Mutations in a nanobody directed at an anti-sigma factor antagonist

The site on this anti-sigma factor antagonist from Streptosporangiaceae mixes nonpolar side chains with polar residues and exposed backbone, spread over helices and loops. A binder has to shield the nonpolar surface from water without leaving buried polar groups short of hydrogen-bond partners.

Target sequence: MVPPDDTAFEVVLGEPGECTVVHIHGAFDWVTSPPLKANVERLWDSLRGGCLVLDLGPMSFCDSTGVGTLIELLNGCRERGVRLVLAAPPAYLRGMLTTTGLIELFEVTETVEQALQGSAGGEAGAGHPSPSR

Starting nanobody sequence: EVQLQASGGGLVQAGGSLRLSCAASRSISSIIIMGWYRQAPGKQRELVASILSNGWTYYPDSVKGRFAISRDNAENTVYLQMNSLKPEDTAVYYCNTWLGRDEEFWGQGTQVTVSS

Predicted structure:
């Protein structure tokens, strides 16, 4: 099931040693997350030793299947020495990641620009799990 | 929409064990993220355990090694096994699921009291 004329994500490759940015548009769910995962997996050689920024700002919706895909991508990045950053997660998603403890697995920035500027960058989430509103 | 009912709380002596159950009003086989939370008087609600359908679990340090979350799709229930209970585990315990944006559901709480 592929959304017809919808571009669900776009990939902006960086120069060697820079970040690759994937902009996620619209829904990130059981339909749209498998193609994104497959696309990133084809990029592993290009990403080696670099970083992957997932821009969640344009995302209008995320369900638990989408979150599962974020976990799989994190594992893939860790196995290959690729730094993964989640940029600009919507408040409901950041809240859920915090309350479930998943935030501690991820490096999160408020903007894509921050992710790109901080290649030596930010720590994963808050230090301790806590419920969010 | 999902209705969740937590049960199994009670009074137990320190060092004891207790198992909480969270029954769902619909099948949990398609629910990817479920969790247990607690709130002690005068404190904020805090995460106790999370479980994903793929088996991934998370526990904060305060309960790691003592508590275990599990799910039983056939009984449509998520469990929290609590061992080596301490007085500081005294709280109202709630179960929760997140299905996506604007689809987060909480159960009614069940009281756990641990006496010294």
């Amino acid at each position: 099931m592929v959304p017809p004329d919808d571009t669900a994500f776009e990939v902006v490759l960086g120069e060697p040693g820079e970040c690759t940015v994937v902009h996620i548009h619209g829904a990130f769910d059981w339909v749209t997350s498998p193609p994104l995962k497959a696309n990133v997996e084809r990029l592993w050689d290009s990403l080696r030793g670099g970083c992957l920024v997932l821009d969640l700002g344009p995302m209008s919706f995320c369900d638990s299947t989408g979150v599962g895909t974020l976990i799989e991508l994190l594992n893939g990045c860790r196995e290959r020495g690729v730094r993964l950053v989640l940029a600009a997660p919507p408040a409901y998603l950041r809240g859920m990641l915090t309350t479930t403890g998943l935030i501690e697995l991820f490096e999160v920035t408020e903007t894509v620009e921050q992710a790109l500027q901080g290649s030596a960058g930010g720590e994963a989430g808050a230090g301790h799990p806590s419920p969010s509103r | 929409e999902v209705q969740l009912q937590a049960s199994g709380g009670g009074l137990v002596q320190a060092g004891g064990s207790l198992r909480l159950s969270c029954a769902a009003s619909r099948s949990i086989s398609s629910i990817i993220i479920m969790g247990w939370y607690r709130q002690a008087p005068g404190k904020q609600r805090e995460l106790v355990a999370s479980i994903l359908s793929n088996g991934w679990t998370y526990y904060p340090d305060s309960v790691k090694g003592r508590f275990a979350i599990s799910r039983d799709n056939a009984e449509n229930t998520v469990y929290l096994q609590m061992n080596s209970l301490k007085p500081e585990d005294t709280a109202v315990y709630y179960c929760n699921t997140w299905l996506g944006r604007d689809e987060e559901f909480w159960g009614q709480g069940t009281q756990v009291t641990v006496s010294s």

All structures and outcomes described here are computed predictions, and none comes from an experiment. Residues are numbered sequentially along each chain, not by an antibody scheme. Each trial makes one mutation in the parent sequence, the best design so far, and a mutation is carried forward only where stated.

Trial 1 makes W98Y in CDR3, where Trp98 rests against target Asp63, Ser64, Val67 and Met96. Predicted affinity decreases. The variant cannot be placed reliably on the target, perhaps because the smaller ring spans this patch less well than the indole.

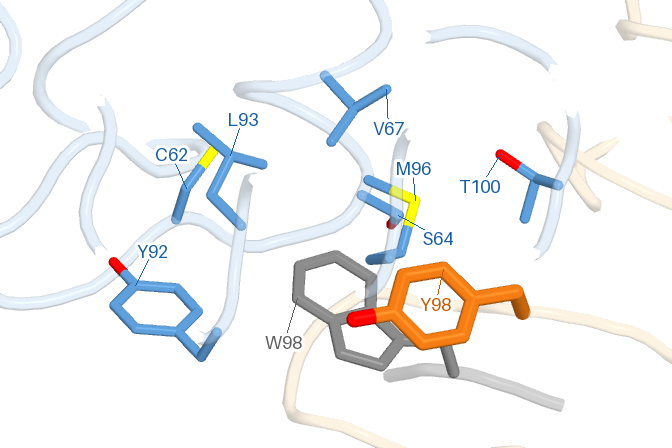
W98Y near target Ser64, Val67 and Met96, with the old side chain gray, the new one orange and target residues blue. Throughout, dashed lines are the polar contacts of just the one model drawn; the text follows the consensus of the predictions, so the two can differ.

Trial 2 introduces Y58V in CDR2, replacing a tyrosine that touches target Gly101 and Glu104. The modelled interface improves greatly, and Y58V enters the parent sequence. Val58 keeps the Gly101 contact, while binder Trp56 gains contact with target Ile71. A compact aliphatic side chain may let CDR2 settle more closely against the target.

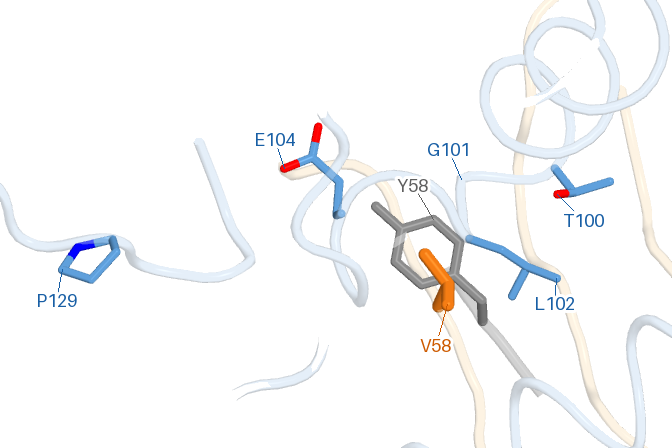
Y58V beside target Gly101, Leu102 and Glu104.

In trial 3, W56N replaces the CDR2 tryptophan lying across target Ile71, Leu74, Asn75 and Leu105. The calculation strongly disfavors it and gives no dependable binding geometry. A short polar amide probably cannot cover this largely nonpolar helical surface.

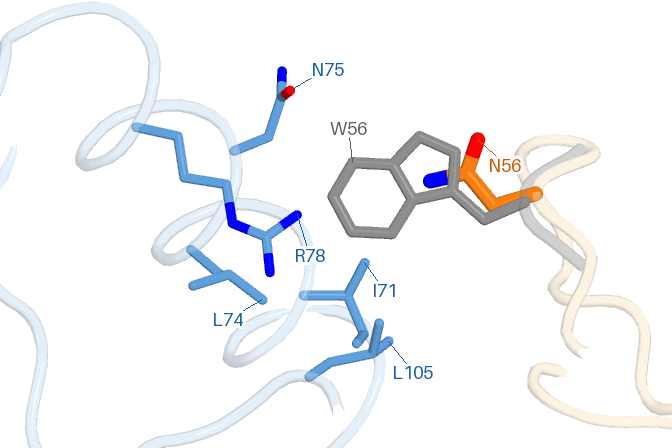
W56N laid onto the earlier design's pose, near target Ile71, Leu74, Asn75 and Leu105.

Trial 4 tests V58P, at the valine that meets target Gly101. Predicted affinity decreases sharply, and the binder's placement becomes uncertain. Proline lacks an amide hydrogen and restricts the backbone, so it may distort the strand at the end of CDR2.

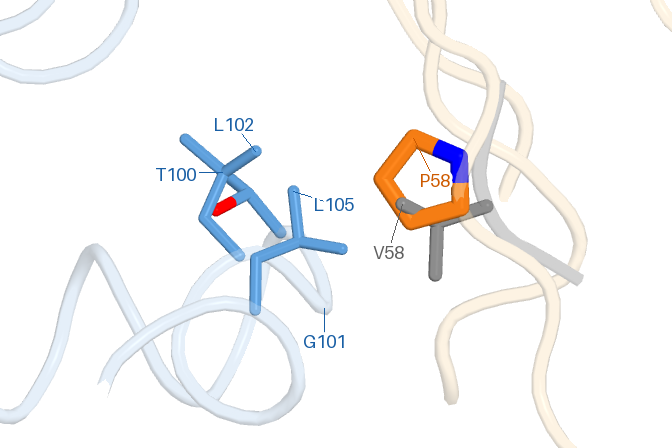
V58P near target Gly101, Leu102 and Leu105.

Trial 5 lengthens the same side chain, next to target Gly101, with V58L. The mutation is predicted to be harmless but no real gain, so Val58 stays. Leu58 reaches target Gly101, Leu102, Leu105 and Pro131, and binder Thr57 forms a backbone hydrogen bond with target Ser132. Binder Ile33, however, trades target Val67 and Met96 for Thr100, and the gains and losses may cancel.

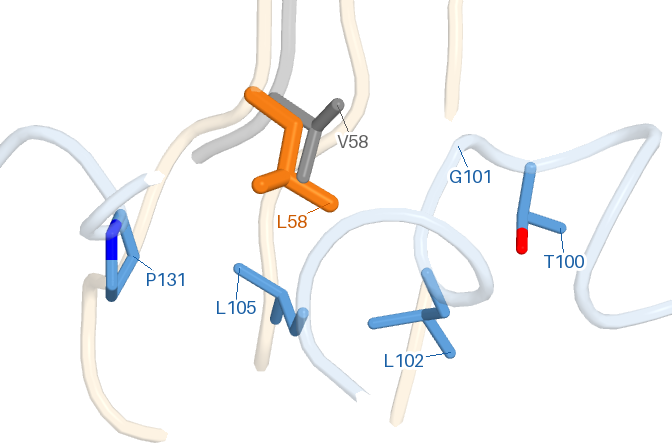
V58L among target Gly101, Leu102, Leu105 and Pro131.

Trial 6, S50G, removes a CDR2 side chain that hydrogen-bonds to the backbone of target Thr100. The variant is far inferior by the score and has no trustworthy pose. Loss of the hydroxyl is a likely cause, although the flexibility of glycine could contribute.

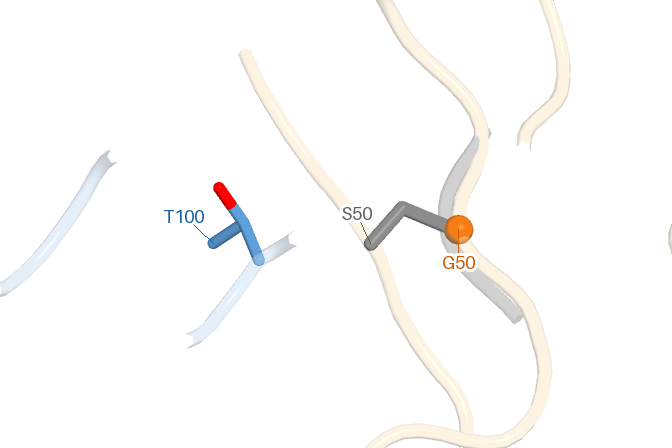
S50G laid onto the earlier design's pose, beside target Thr100.

Trial 7 makes R101S in CDR3. Arg101 lies against target Phe61 and Tyr92 and shares a backbone hydrogen bond with target Cys62. Predicted affinity decreases. Ser101 keeps all of these contacts, so they do not explain the result, though elsewhere binder Ile33 moves from target Val67 to Thr100.

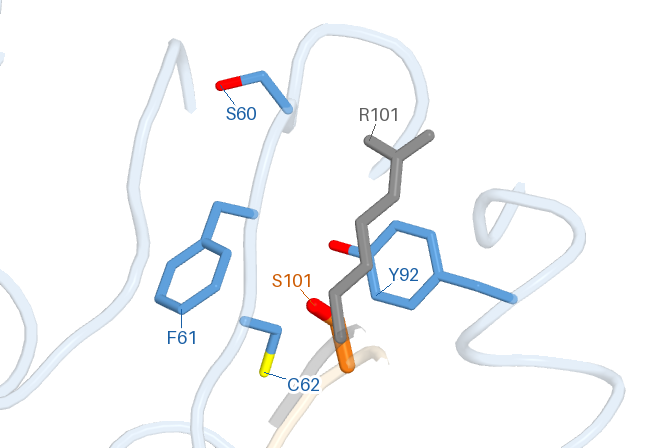
R101S near target Phe61, Cys62 and Tyr92.

Trial 8 applies W98I to the tryptophan covering target Asp63, Ser64, Val67 and Met96. The modelled interface deteriorates markedly. Ile98 only grazes target Ser64, Met96 and Thr100, and the binder shifts. Its Leu99 loses a backbone hydrogen bond to target Ser64, and its Ile33 and Trp56 part from target Met96 and Leu105, respectively. Taken with W98Y, this suggests that the broad indole helps set the orientation of the whole binder.

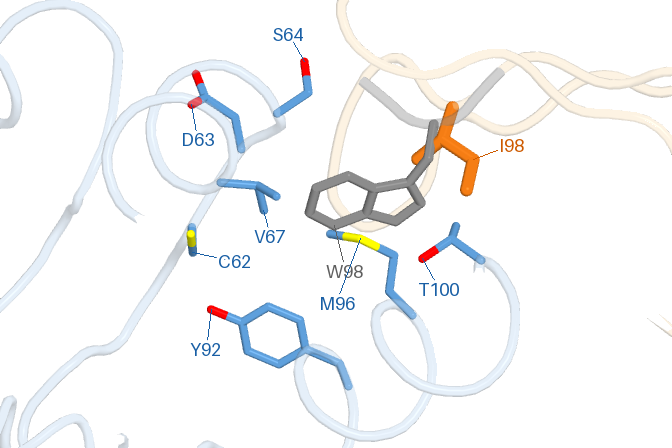
W98I near target Ser64, Val67, Met96 and Thr100.

In trial 9, W56Y changes the ring that contacts target Ile71, Leu74, Asn75 and Leu105. The mutation is predicted to be very harmful. Tyr56 no longer reaches Leu74 but retains the other partners, which suggests that ring size or shape matters beyond aromatic character alone.

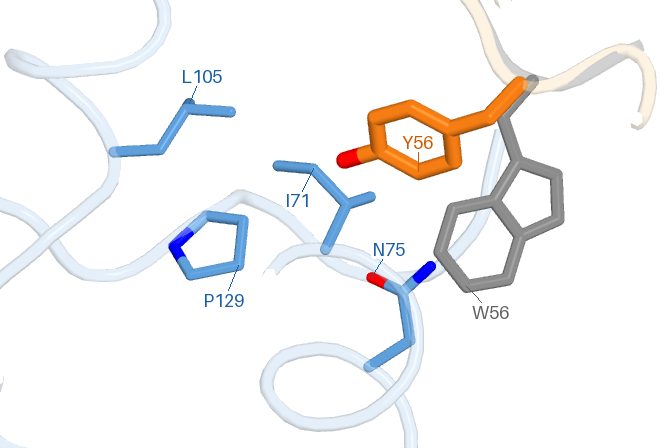
W56Y with the old binder laid onto the new pose, near target Ile71, Asn75 and Leu105.

Trial 10, S50T, adds a methyl group to the serine bonded to the backbone of target Thr100. Predicted affinity increases, and S50T joins Y58V in the parent sequence. Thr50 preserves the hydrogen bond and also packs against target Thr100 and Leu102. Binder Tyr37 exchanges its hydrogen bond to target Thr99 for a packing contact. The methyl probably fills spare room while the hydroxyl keeps its partner.

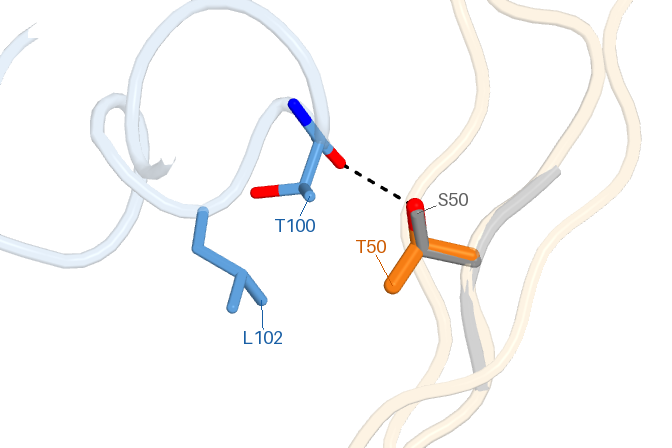
S50T beside target Thr100 and Leu102.

Trial 11 makes E103L at a CDR3 glutamate with no persistent target contact. Predicted affinity is essentially unchanged, and the mutation is not kept. Leu103 does not engage the target either, which probably explains why the loss of charge matters so little.

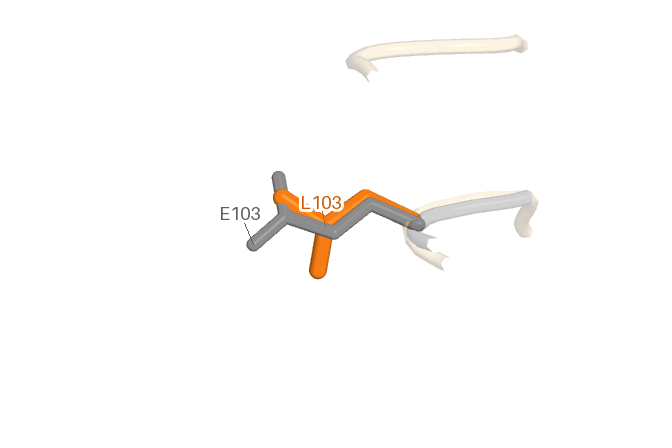
E103L, with no target residue close enough to be drawn.

Trial 12 introduces R101L, where the arginine now touches target Phe61 and Tyr92. The calculation disfavors it. Leu101 leaves Phe61 and contacts target Cys62, Asp63, Tyr92, Leu93 and Met96, while binder Ile32 and Trp98 lose target Ser64 and Asp63, respectively. The wider contact of leucine seems to come at the expense of other binder residues.

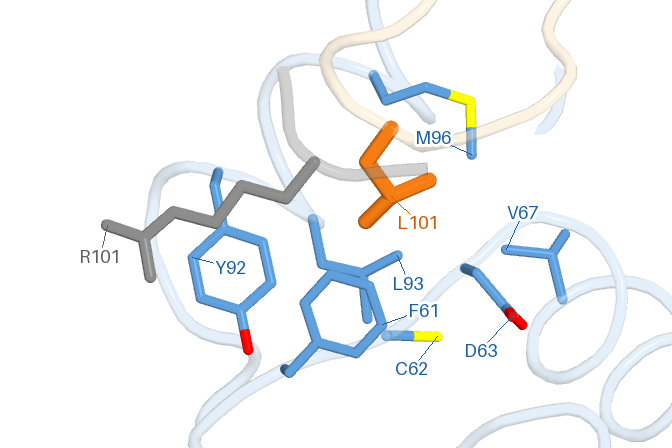
R101L among target Phe61, Asp63, Tyr92, Leu93 and Met96.

Trial 13 replaces the same arginine, next to target Phe61 and Tyr92, through R101F. The variant is inferior by the score. Phe101 meets neither aromatic residue and touches only target Met96, and binder Trp98 loses target Asp63 and Val67. The bulky ring may be unable to sit where arginine does.

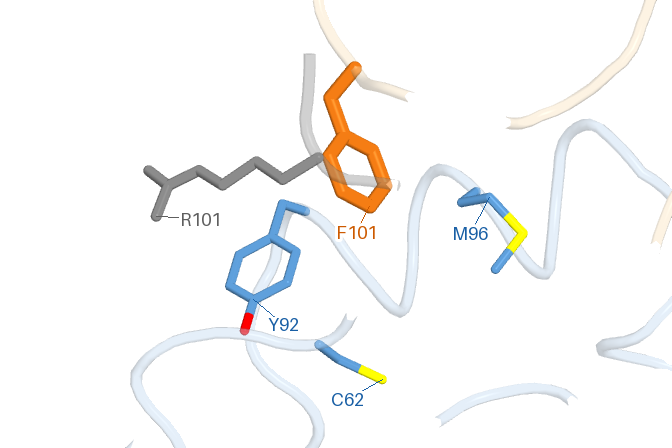
R101F with the old binder laid onto the new pose, near target Cys62, Tyr92 and Met96.

In trial 14, V58S alters a valine that now contacts target Gly101 and Leu105. A large decrease in predicted affinity follows, with no well-defined complex. Serine is probably too small and polar to replace the nonpolar contact.

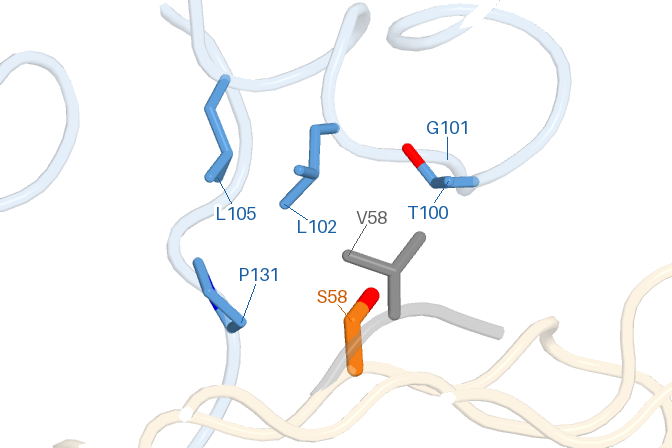
V58S near target Gly101, Leu102 and Leu105.

Trial 15 repeats W56Y in the parent sequence carrying Thr50, where Trp56 touches target Ile71, Asn75, Leu105 and Arg133. The modelled interface deteriorates. Tyr56 loses Arg133, keeps the others and hydrogen-bonds to Asn75, while binder Ile32 and Val58 lose target Gly68 and Leu105, respectively. The new bond apparently does not make up for the smaller ring.

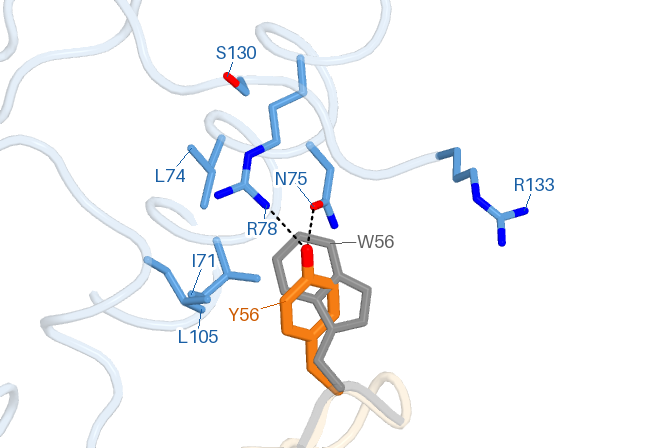
W56Y near target Ile71, Asn75, Leu105 and Arg133.

Trial 16 tests V58W at the valine facing target Gly101 and Leu105. It is strongly disfavored by the calculation, and no reliable pose emerges. As tyrosine also fares much worse than valine here, the position seems poorly suited to large aromatic rings.

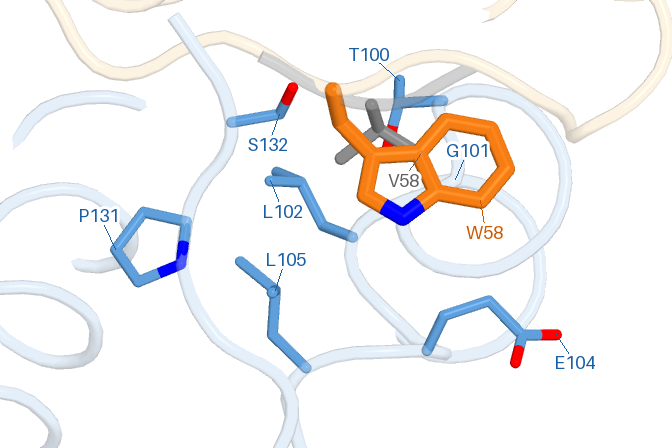
V58W near target Gly101, Glu104, Leu105 and Pro131.

Trial 17 makes I32N in CDR1, where Ile32 sits against target Ser64 and Gly68. The mutation is predicted to be harmful. Asn32 still touches Ser64 and hydrogen-bonds to its backbone, but the Gly68 contact disappears, as does a bond from the backbone of binder Leu99 to Ser64. The variant seems to swap one polar interaction for another while giving up nonpolar cover of the helix.

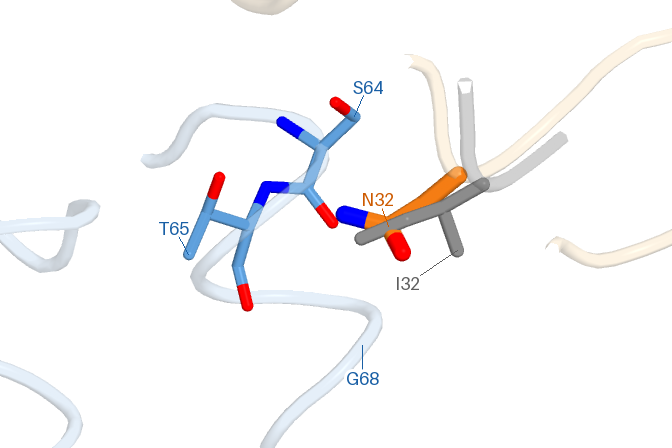
I32N beside target Ser64, Thr65 and Gly68.

Trial 18 applies R101P to the arginine lying against target Phe61 and Tyr92. Predicted affinity increases, and R101P enters the parent sequence. Pro101 keeps both partners, while binder Thr50 loses its packing against target Thr100, so the contacts alone do not explain the gain. Proline may stiffen CDR3 in a suitable shape, which serine, leucine and phenylalanine would not do.

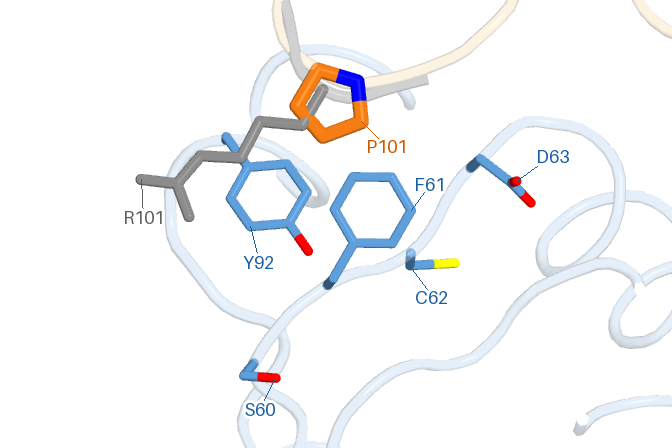
R101P near target Phe61, Cys62 and Tyr92.

The best design overall carries S50T, Y58V and R101P. It is far superior to the starting nanobody by the score, and its interface is modelled with confidence.

Final sequence: EVQLQASGGGLVQAGGSLRLSCAASRSISSIIIMGWYRQAPGKQRELVATILSNGWTVYPDSVKGRFAISRDNAENTVYLQMNSLKPEDTAVYYCNTWLGPDEEFWGQGTQVTVSS

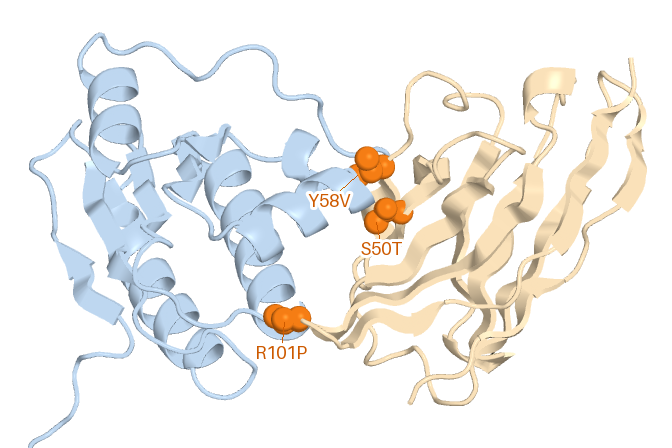
The whole final complex, with the target pale blue, the binder pale orange and the side chains that differ from the start as orange spheres.

The predictions favor a binder with tryptophan at both positions 56 and 98. Trp56 covers target Ile71, Leu74, Asn75 and Leu105, and Trp98 covers target Asp63, Ser64, Val67 and Met96. Binder position 58 does best with a medium aliphatic side chain, valine or leucine, against target Gly101 and Leu105. At binder position 50, threonine offers both a hydroxyl for the backbone of target Thr100 and packing against target Leu102. Proline is preferred at binder position 101, beside target Phe61 and Tyr92, and isoleucine is preferred to asparagine at position 32. Binder Ile33, Tyr37, Leu47 and Leu52 add packing, and Thr57 and Leu99 add backbone hydrogen bonds, but alternatives at these positions are untested.

The calculations argue against shrinking either tryptophan, removing the hydroxyl at position 50, placing proline, serine or an aromatic ring at position 58, and placing serine or a bulky hydrophobic residue at position 101. They also give no reason to accept a new hydrogen bond or wider local contact when it displaces existing packing.